Mutations at a nanobody interface with an allophanate hydrolase C-terminal domain-containing protein

The nanobody covered a mixed surface of nonpolar and charged side chains on its target, an allophanate hydrolase C-terminal domain-containing protein from Actinomycetes. All structures were computed, and each effect came from comparing predicted interfaces rather than from measurement.

Target sequence: MSDDVVLMFVNGQAMRGGSLNDALAGARYLGAVRTAPRYRFFSFGDVFPGLARVAEGGWPVPGEIYEVSYTDLRENLLPREPAELELSVIELEDGRGSLSMVCRRPPVPGDPVREITAPGGWREHRSATADHL

Starting nanobody: QVKLEESGGGLVQAGGSLRLSCAASGRYFRYRSMGWFRQTPGKERELVAAIKAYGGSTHYADSVKGRFTISRDNAKSTVYLQMNSLKPEDTAVYYCAAENAGGKLGYWGPGTQVTVSS

Here is the predicted structure of the unmutated complex.
């Protein structure tokens, strides 16, 4: 019995160096890629980001792509993903489809949400942002 | 904004145990990495223990490894430090810290005093 794999795009804390990357320890890393220019990108409290599909004003958001088994998705990754995101299918810059987490809905009042415009995506956004006491 | 408040400090004999708690306010607690630091007068704060977001890995300073355990309860927005086999050199003010943007621990509580008598 083999466990089928799917293409999974990640561009937040599941990327290499992120706090969720260990959920992908059993997955095969395929490299850095970007989305098709159909998405905008938002920060939730600067803790995790989310993609949102748009009709206009989208840009190619950087991330990483993995081959992930359905077992790993069900047991290791999806249970740990933020409730503000949902599993969907996105378009990559090279025309491929991929699974990815996207914003479940527009942010509600009171959520700390800020658009990410850094061309390097979440990794650049995090490195440019620091809190001081 | 995240506000942190430590509790559970106090005076304890060497060899004893204490459990520190840190209550966190604000959104998205389960997705934040958390840590405990300690400081003695005249010295810089030092990392004691850290726990990555949402059931992630833990890390400990060598001086406490095997004696201290960091854990979290996401439902209560609380992080804990169980301190066993305490030594006089563990005497310090212990601070809870939370991850912010940039991946650094940028939010801090006011601290709680732990004093270990010989």

Residues were numbered sequentially along each chain. Initially, the binder's CDR1 loop lay over target Val47, Phe48 and Pro82, CDR2 met target Arg80, and CDR3 reached target Asp46 and Arg126. Each mutant was built from and compared with the best design so far, called the reference.

(1) With proline in place of Arg32 in CDR1, predicted binding was inferior to that of the starting reference. The arginine had rested against target Val47, whereas the mutant could not be placed on the target with confidence. Proline restricts the backbone and may have distorted the loop.

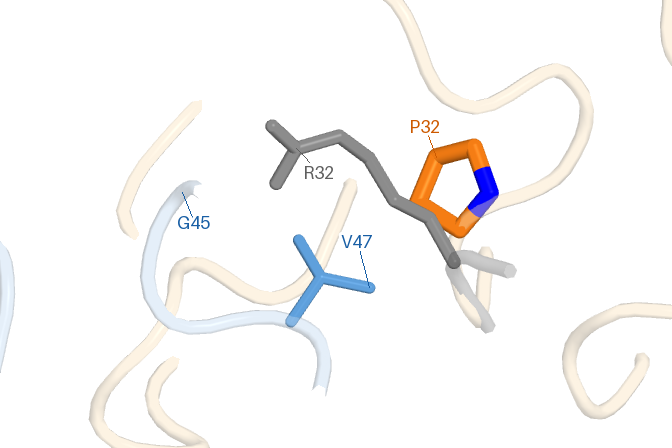
Proline (orange) in place of Arg32 (gray), overlaid on the earlier pose, with target Gly45 and Val47 (blue). Dashes in these pictures mark polar contacts in a single prediction; the text goes by what most predictions agree on, which may be fewer bonds.

(2) Tyrosine in place of Gly106 in CDR3 was predicted to be neutral for binding. Glycine had grazed target Leu133, and the ring only brushed that residue and His132. Binder Ala101 gained contact with target Arg126 without evident benefit, and the reference was kept.

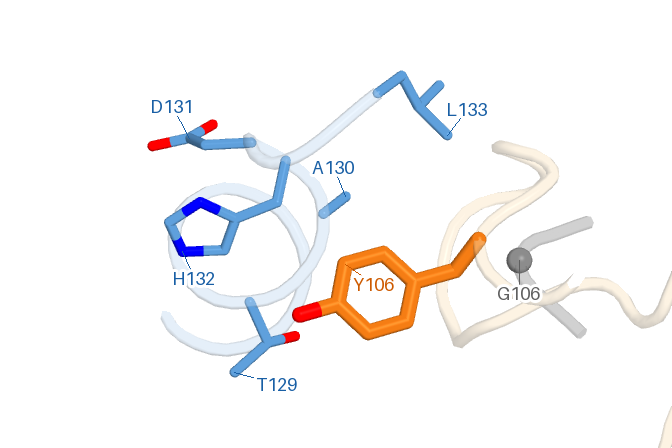
Tyrosine in place of Gly106, with target Thr129 through Leu133.

(3) Glycine in place of Ala53 and phenylalanine in place of Tyr54, both in CDR2, were expected to strengthen binding greatly. Residue 53 stayed marginal, while Phe54 kept the backbone hydrogen bond to target Arg80 and settled against target Gln13, Leu20 and Pro82. This largely nonpolar site plausibly suited a phenyl ring, although neither mutation was tested alone. Both were carried forward.

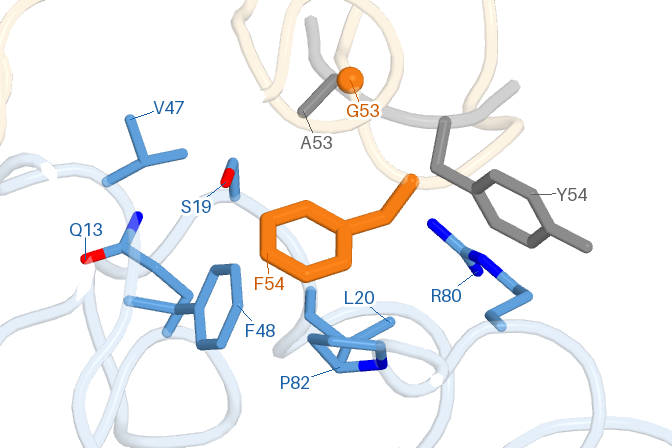
Glycine and phenylalanine in place of Ala53 and Tyr54, with target Gln13, Leu20, Arg80 and Pro82.

(4) The next mutant carried tyrosine in place of both Arg32 and Phe54. The pair badly hurt predicted binding. Both positions kept their partners, and binder Tyr31 gained a hydrogen bond to target Glu84, so the contacts did not explain the loss. Removing a charge or burying a hydroxyl may have been costly.

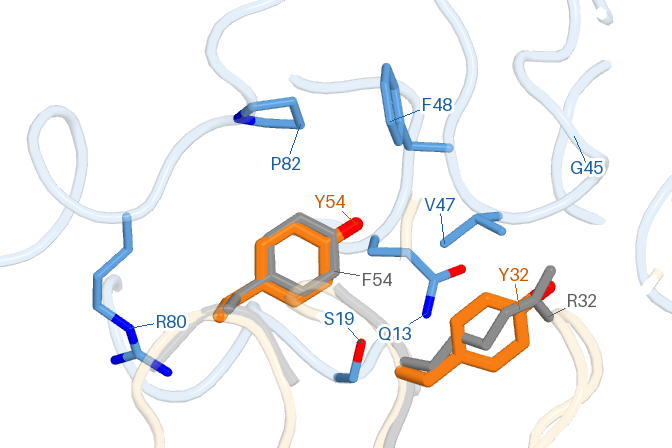
Tyrosines in place of Arg32 and Phe54, with target Gln13, Val47, Arg80 and Pro82.

(5) With phenylalanine in place of Gly102 in CDR3, the nanobody was expected to bind more weakly than the reference. Glycine had lightly touched target Arg126, and the ring found no lasting partner, probably leaving nonpolar bulk exposed.

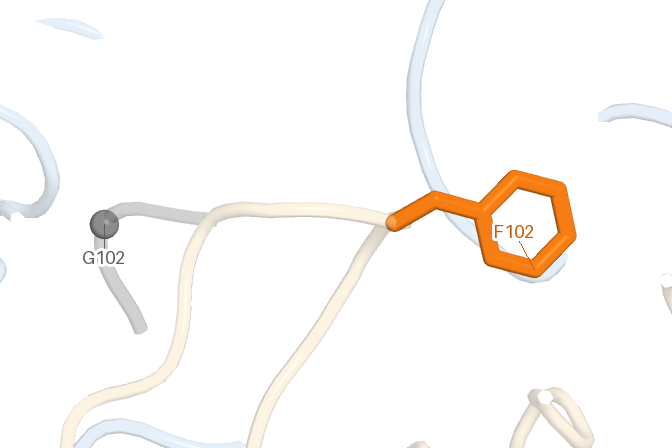
Phenylalanine in place of Gly102, with the old binder overlaid on the new pose and no target residue close enough to draw.

(6) A CDR3 mutant with tyrosine in place of Gly102 and tryptophan in place of Leu105 was inferior to the reference in modelled binding. Tyr102 lay against target Arg126 and Ala130, while Trp105, like the leucine, made no consistent contact. The added packing left the decline unexplained.

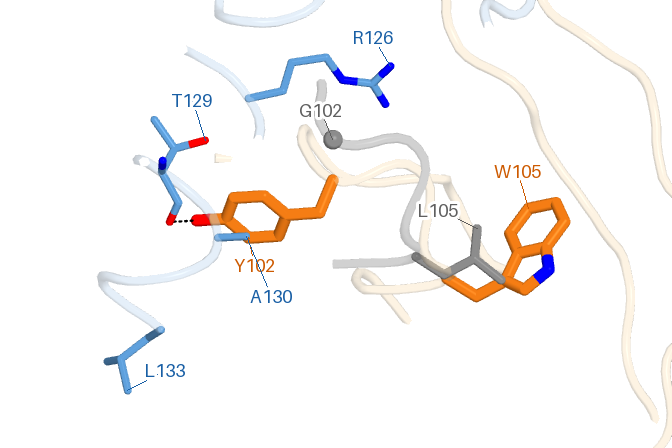
Tyrosine and tryptophan in place of Gly102 and Leu105, with target Arg126, Thr129, Ala130 and Leu133.

(7) Isoleucine in place of Tyr31 in CDR1 severely hindered predicted binding. Tyrosine had spanned target Phe48 and Pro82 and hydrogen-bonded to the backbone of target Ala83. Isoleucine reached only Val47 and Phe48, and new bonds from binder Arg30 to the target backbone at Arg80 and Glu81 did not compensate. The ring's reach, and perhaps its hydroxyl, appeared important.

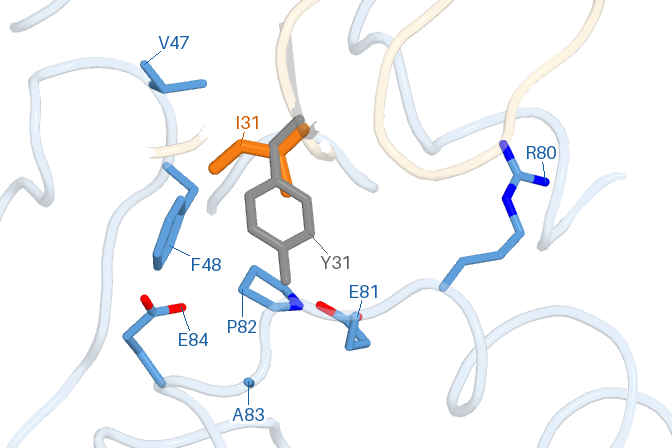
Isoleucine in place of Tyr31, with target Val47, Phe48, Pro82 and Ala83.

(8) The expectation for phenylalanine in place of Gly55 in CDR2, with tyrosine in place of Gly103 in CDR3, was weakened binding. Both glycines had been peripheral. Phe55 met target Leu20, Asp22, Ala23 and Arg80, while Tyr103 skimmed target Thr129 and Ala130. The loss of glycine's backbone freedom may have outweighed these contacts.

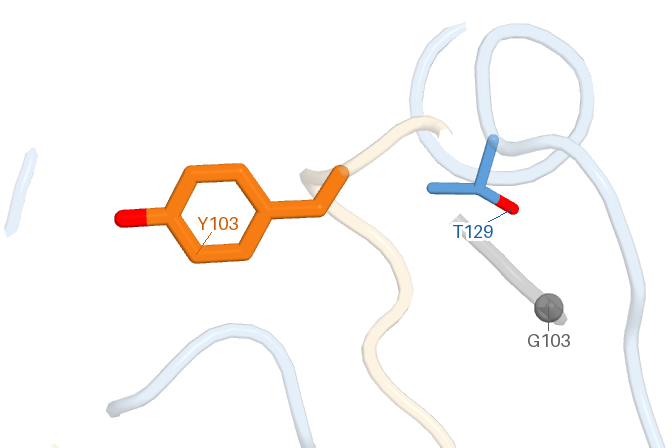
Tyrosine in place of Gly103 near target Thr129, with the old binder overlaid on the new pose.

(9) Phenylalanine in place of Ala101 in CDR3 was examined next. It hurt computed binding. The residue kept its contact with target Asp46 and added packing against target His125 and Arg126, but lost its backbone hydrogen bond to Arg126, apparently a poor exchange.

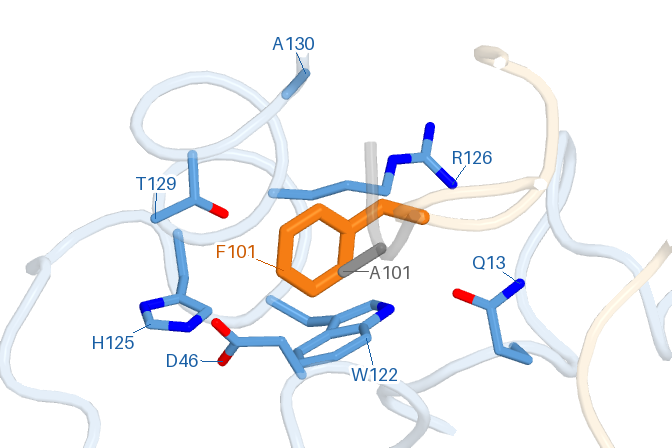
Phenylalanine in place of Ala101, with target Asp46, His125 and Arg126.

(10) With alanine in place of both Phe54 and Gly106, the mutant was expected to bind far more weakly than the reference. Ala54 retained the backbone bond to target Arg80 but no longer reached Gln13, Leu20 or Pro82, and binder Arg32 parted from target Val47. Residue 106 remained unengaged, making the missing ring the likelier cause.

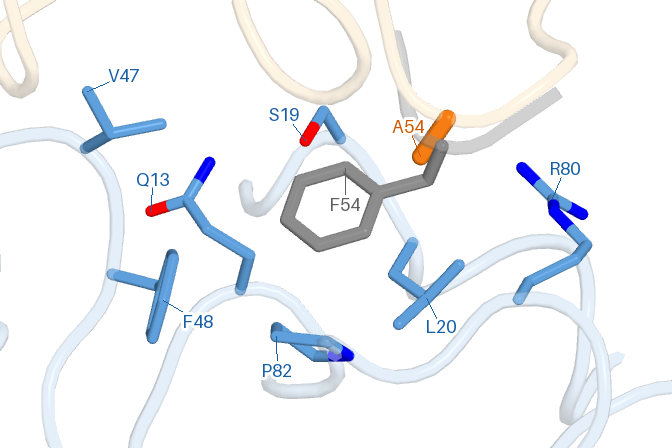
Alanine in place of Phe54, with target Gln13, Leu20, Arg80 and Pro82.

(11) Serine in place of Gly56 in CDR2, with tyrosine in place of Gly102, gave predicted binding far inferior to the reference. The glycines had only brushed target Arg80 and Arg126, respectively. Ser56 hydrogen-bonded to the backbone of target Ser19 and Tyr102 met target His125, but the nanobody shifted, suggesting that these contacts came at the expense of the overall fit.

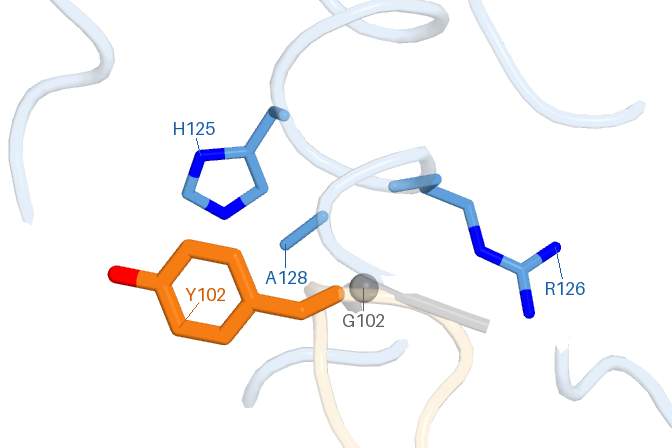
Tyrosine in place of Gly102 near target His125, Arg126 and Ala128, with the old binder overlaid on the new pose.

(12) Arginine in place of Gly56 and aspartate in place of Gly102 greatly hindered modelled binding. Asp102 lay against target Arg126 and binder Lys52 reached target Ser19, but Arg56 pressed against target Arg80, and the binder's position changed. Repulsion between these adjacent positive charges may have contributed.

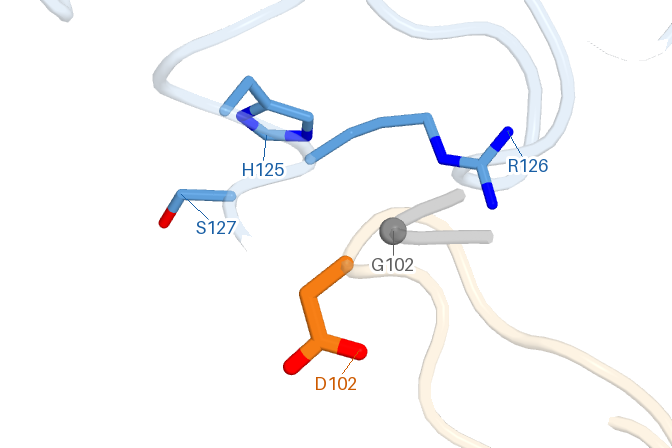
Aspartate in place of Gly102, with target His125, Arg126 and Ser127.

(13) Proline in place of Phe54 and asparagine in place of Gly106 were predicted to weaken binding sharply. Proline, which lacks a backbone amide hydrogen, touched target Arg80 but kept neither the hydrogen bond nor the ring's contacts. Asn106 reached target Leu133, apparently too little to compensate.

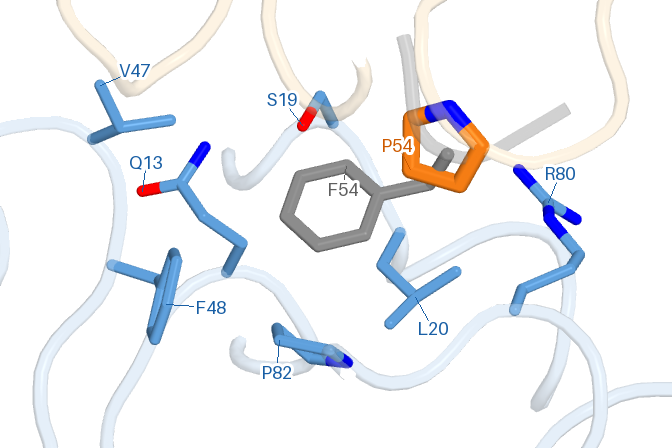
Proline in place of Phe54, with target Gln13, Leu20, Arg80 and Pro82.

(14) Another CDR3 mutant had glycine in place of Asn100 and phenylalanine in place of Gly102. The pair helped predicted binding and was carried forward. Asn100 had lacked a stable partner, whereas the Gly100 backbone hydrogen-bonded to target Arg126. Phe102 nestled between a target loop (Gln13 and Met15 through Gly18) and a target helix (Trp122 and Arg123), and binder Glu99 gained a hydrogen bond to target Gln13. Because Phe102 alone had been unfavorable in mutant 5, Gly100 probably let CDR3 bend to deliver the ring there.

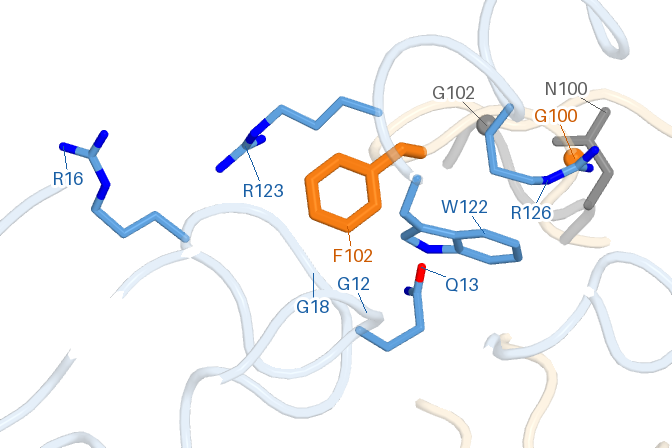
Glycine and phenylalanine in place of Asn100 and Gly102, with target Gln13, Arg16, Trp122, Arg123 and Arg126.

(15) With methionine in place of Leu105, the nanobody was expected to bind more tightly, and it became the reference. Neither side chain consistently touched the target, so the contacts offered no explanation.

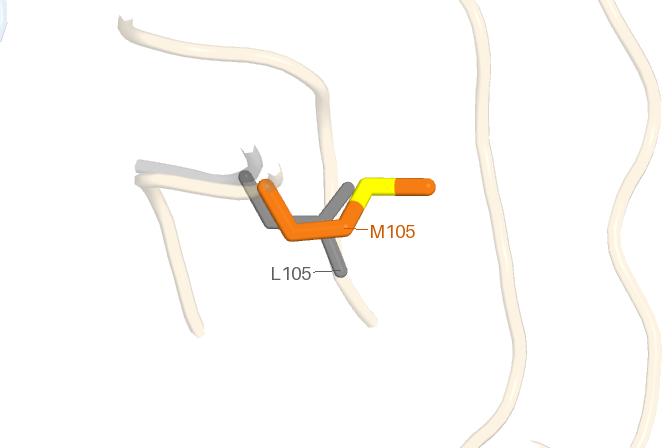
Methionine in place of Leu105, with no target residue close enough to draw.

(16) Phenylalanine in place of Gly53, with tyrosine in place of Phe54, left computed binding far inferior to the reference. Phe53 contacted target Leu20, while Tyr54 gave up target Gln13 and Pro82, lay against Leu20 and Arg80, and hydrogen-bonded to Asp22 and the Ser19 backbone instead of Arg80. Binder Tyr31 and Glu99 gained hydrogen bonds, but Phe102 lost target Arg16. Bulk at position 53 may have displaced the neighboring ring.

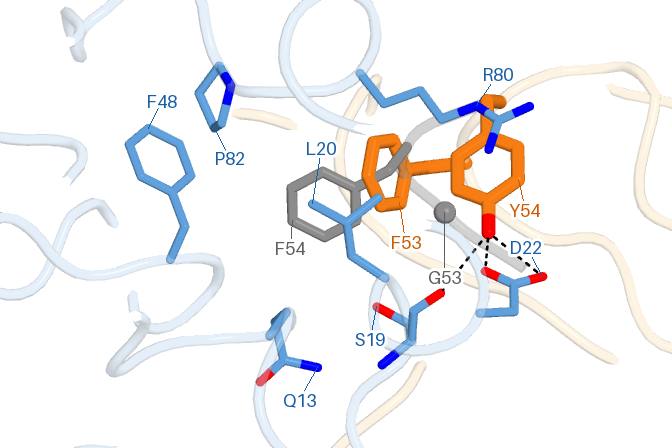
Phenylalanine and tyrosine in place of Gly53 and Phe54, with target Ser19, Leu20, Asp22 and Arg80.

(17) Tyrosine in place of Arg32 was then combined with glycine in place of Phe54. This badly hurt predicted binding. Tyr32 kept contact with target Val47 and removed a like charge near target Arg126, but lost a hydrogen bond to the backbone of target Gly45. Gly54 merely grazed target Pro79 and Arg80. Although binder Tyr31 and Glu99 gained hydrogen bonds, Lys52 lost its salt bridge to target Asp22, and Phe102 lost target Arg16. As in mutants 10 and 13, removing the ring probably contributed.

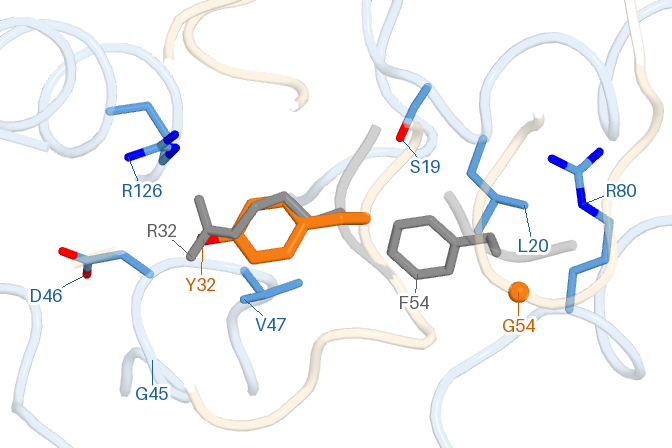
Tyrosine and glycine in place of Arg32 and Phe54, with target Gly45, Val47, Arg80 and Arg126.

The best design was mutant 15, which carried Gly53, Phe54, Gly100, Phe102 and Met105. Its interface was modelled with confidence, and its predicted binding was far better than that of the starting nanobody.

Final sequence: QVKLEESGGGLVQAGGSLRLSCAASGRYFRYRSMGWFRQTPGKERELVAAIKGFGGSTHYADSVKGRFTISRDNAKSTVYLQMNSLKPEDTAVYYCAAEGAFGKMGYWGPGTQVTVSS

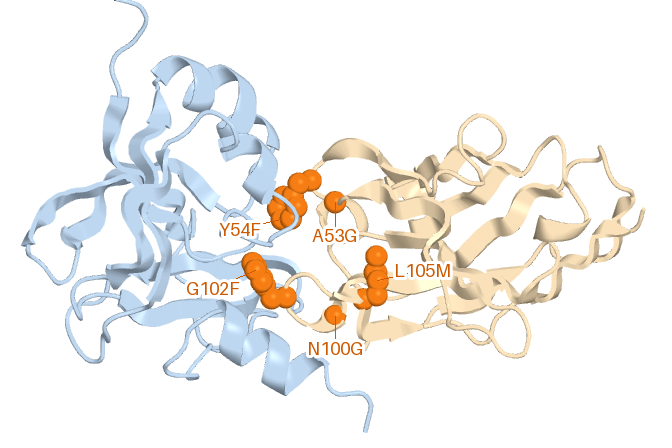
The final complex, with the target pale blue, the binder pale orange and side chains that differ from the start as orange spheres.

Overall, the predictions favored aromatic side chains from all three binder loops. Tyr28 and Tyr31 covered the area around target Phe48, Phe54 sat against target Gln13, Leu20 and Pro82, and Phe102 lay beside target Trp122 when accompanied by Gly100. Backbone hydrogen bonds to target Arg80 and Arg126 supported these rings, along with polar contacts from binder Arg32, Lys52 and Glu99. Small residues at binder positions 53, 100 and 101 seemed to leave room for this arrangement, and methionine was preferred to leucine at 105 for no visible reason.

The predictions disfavored losing the ring at binder position 31 or 54, proline at 32, and a ring at 102 without Gly100. Mutants replacing Gly55 or Gly56, including one with a positive charge beside target Arg80, also fared poorly, although the evidence at positions 53 through 56 came only from paired mutations.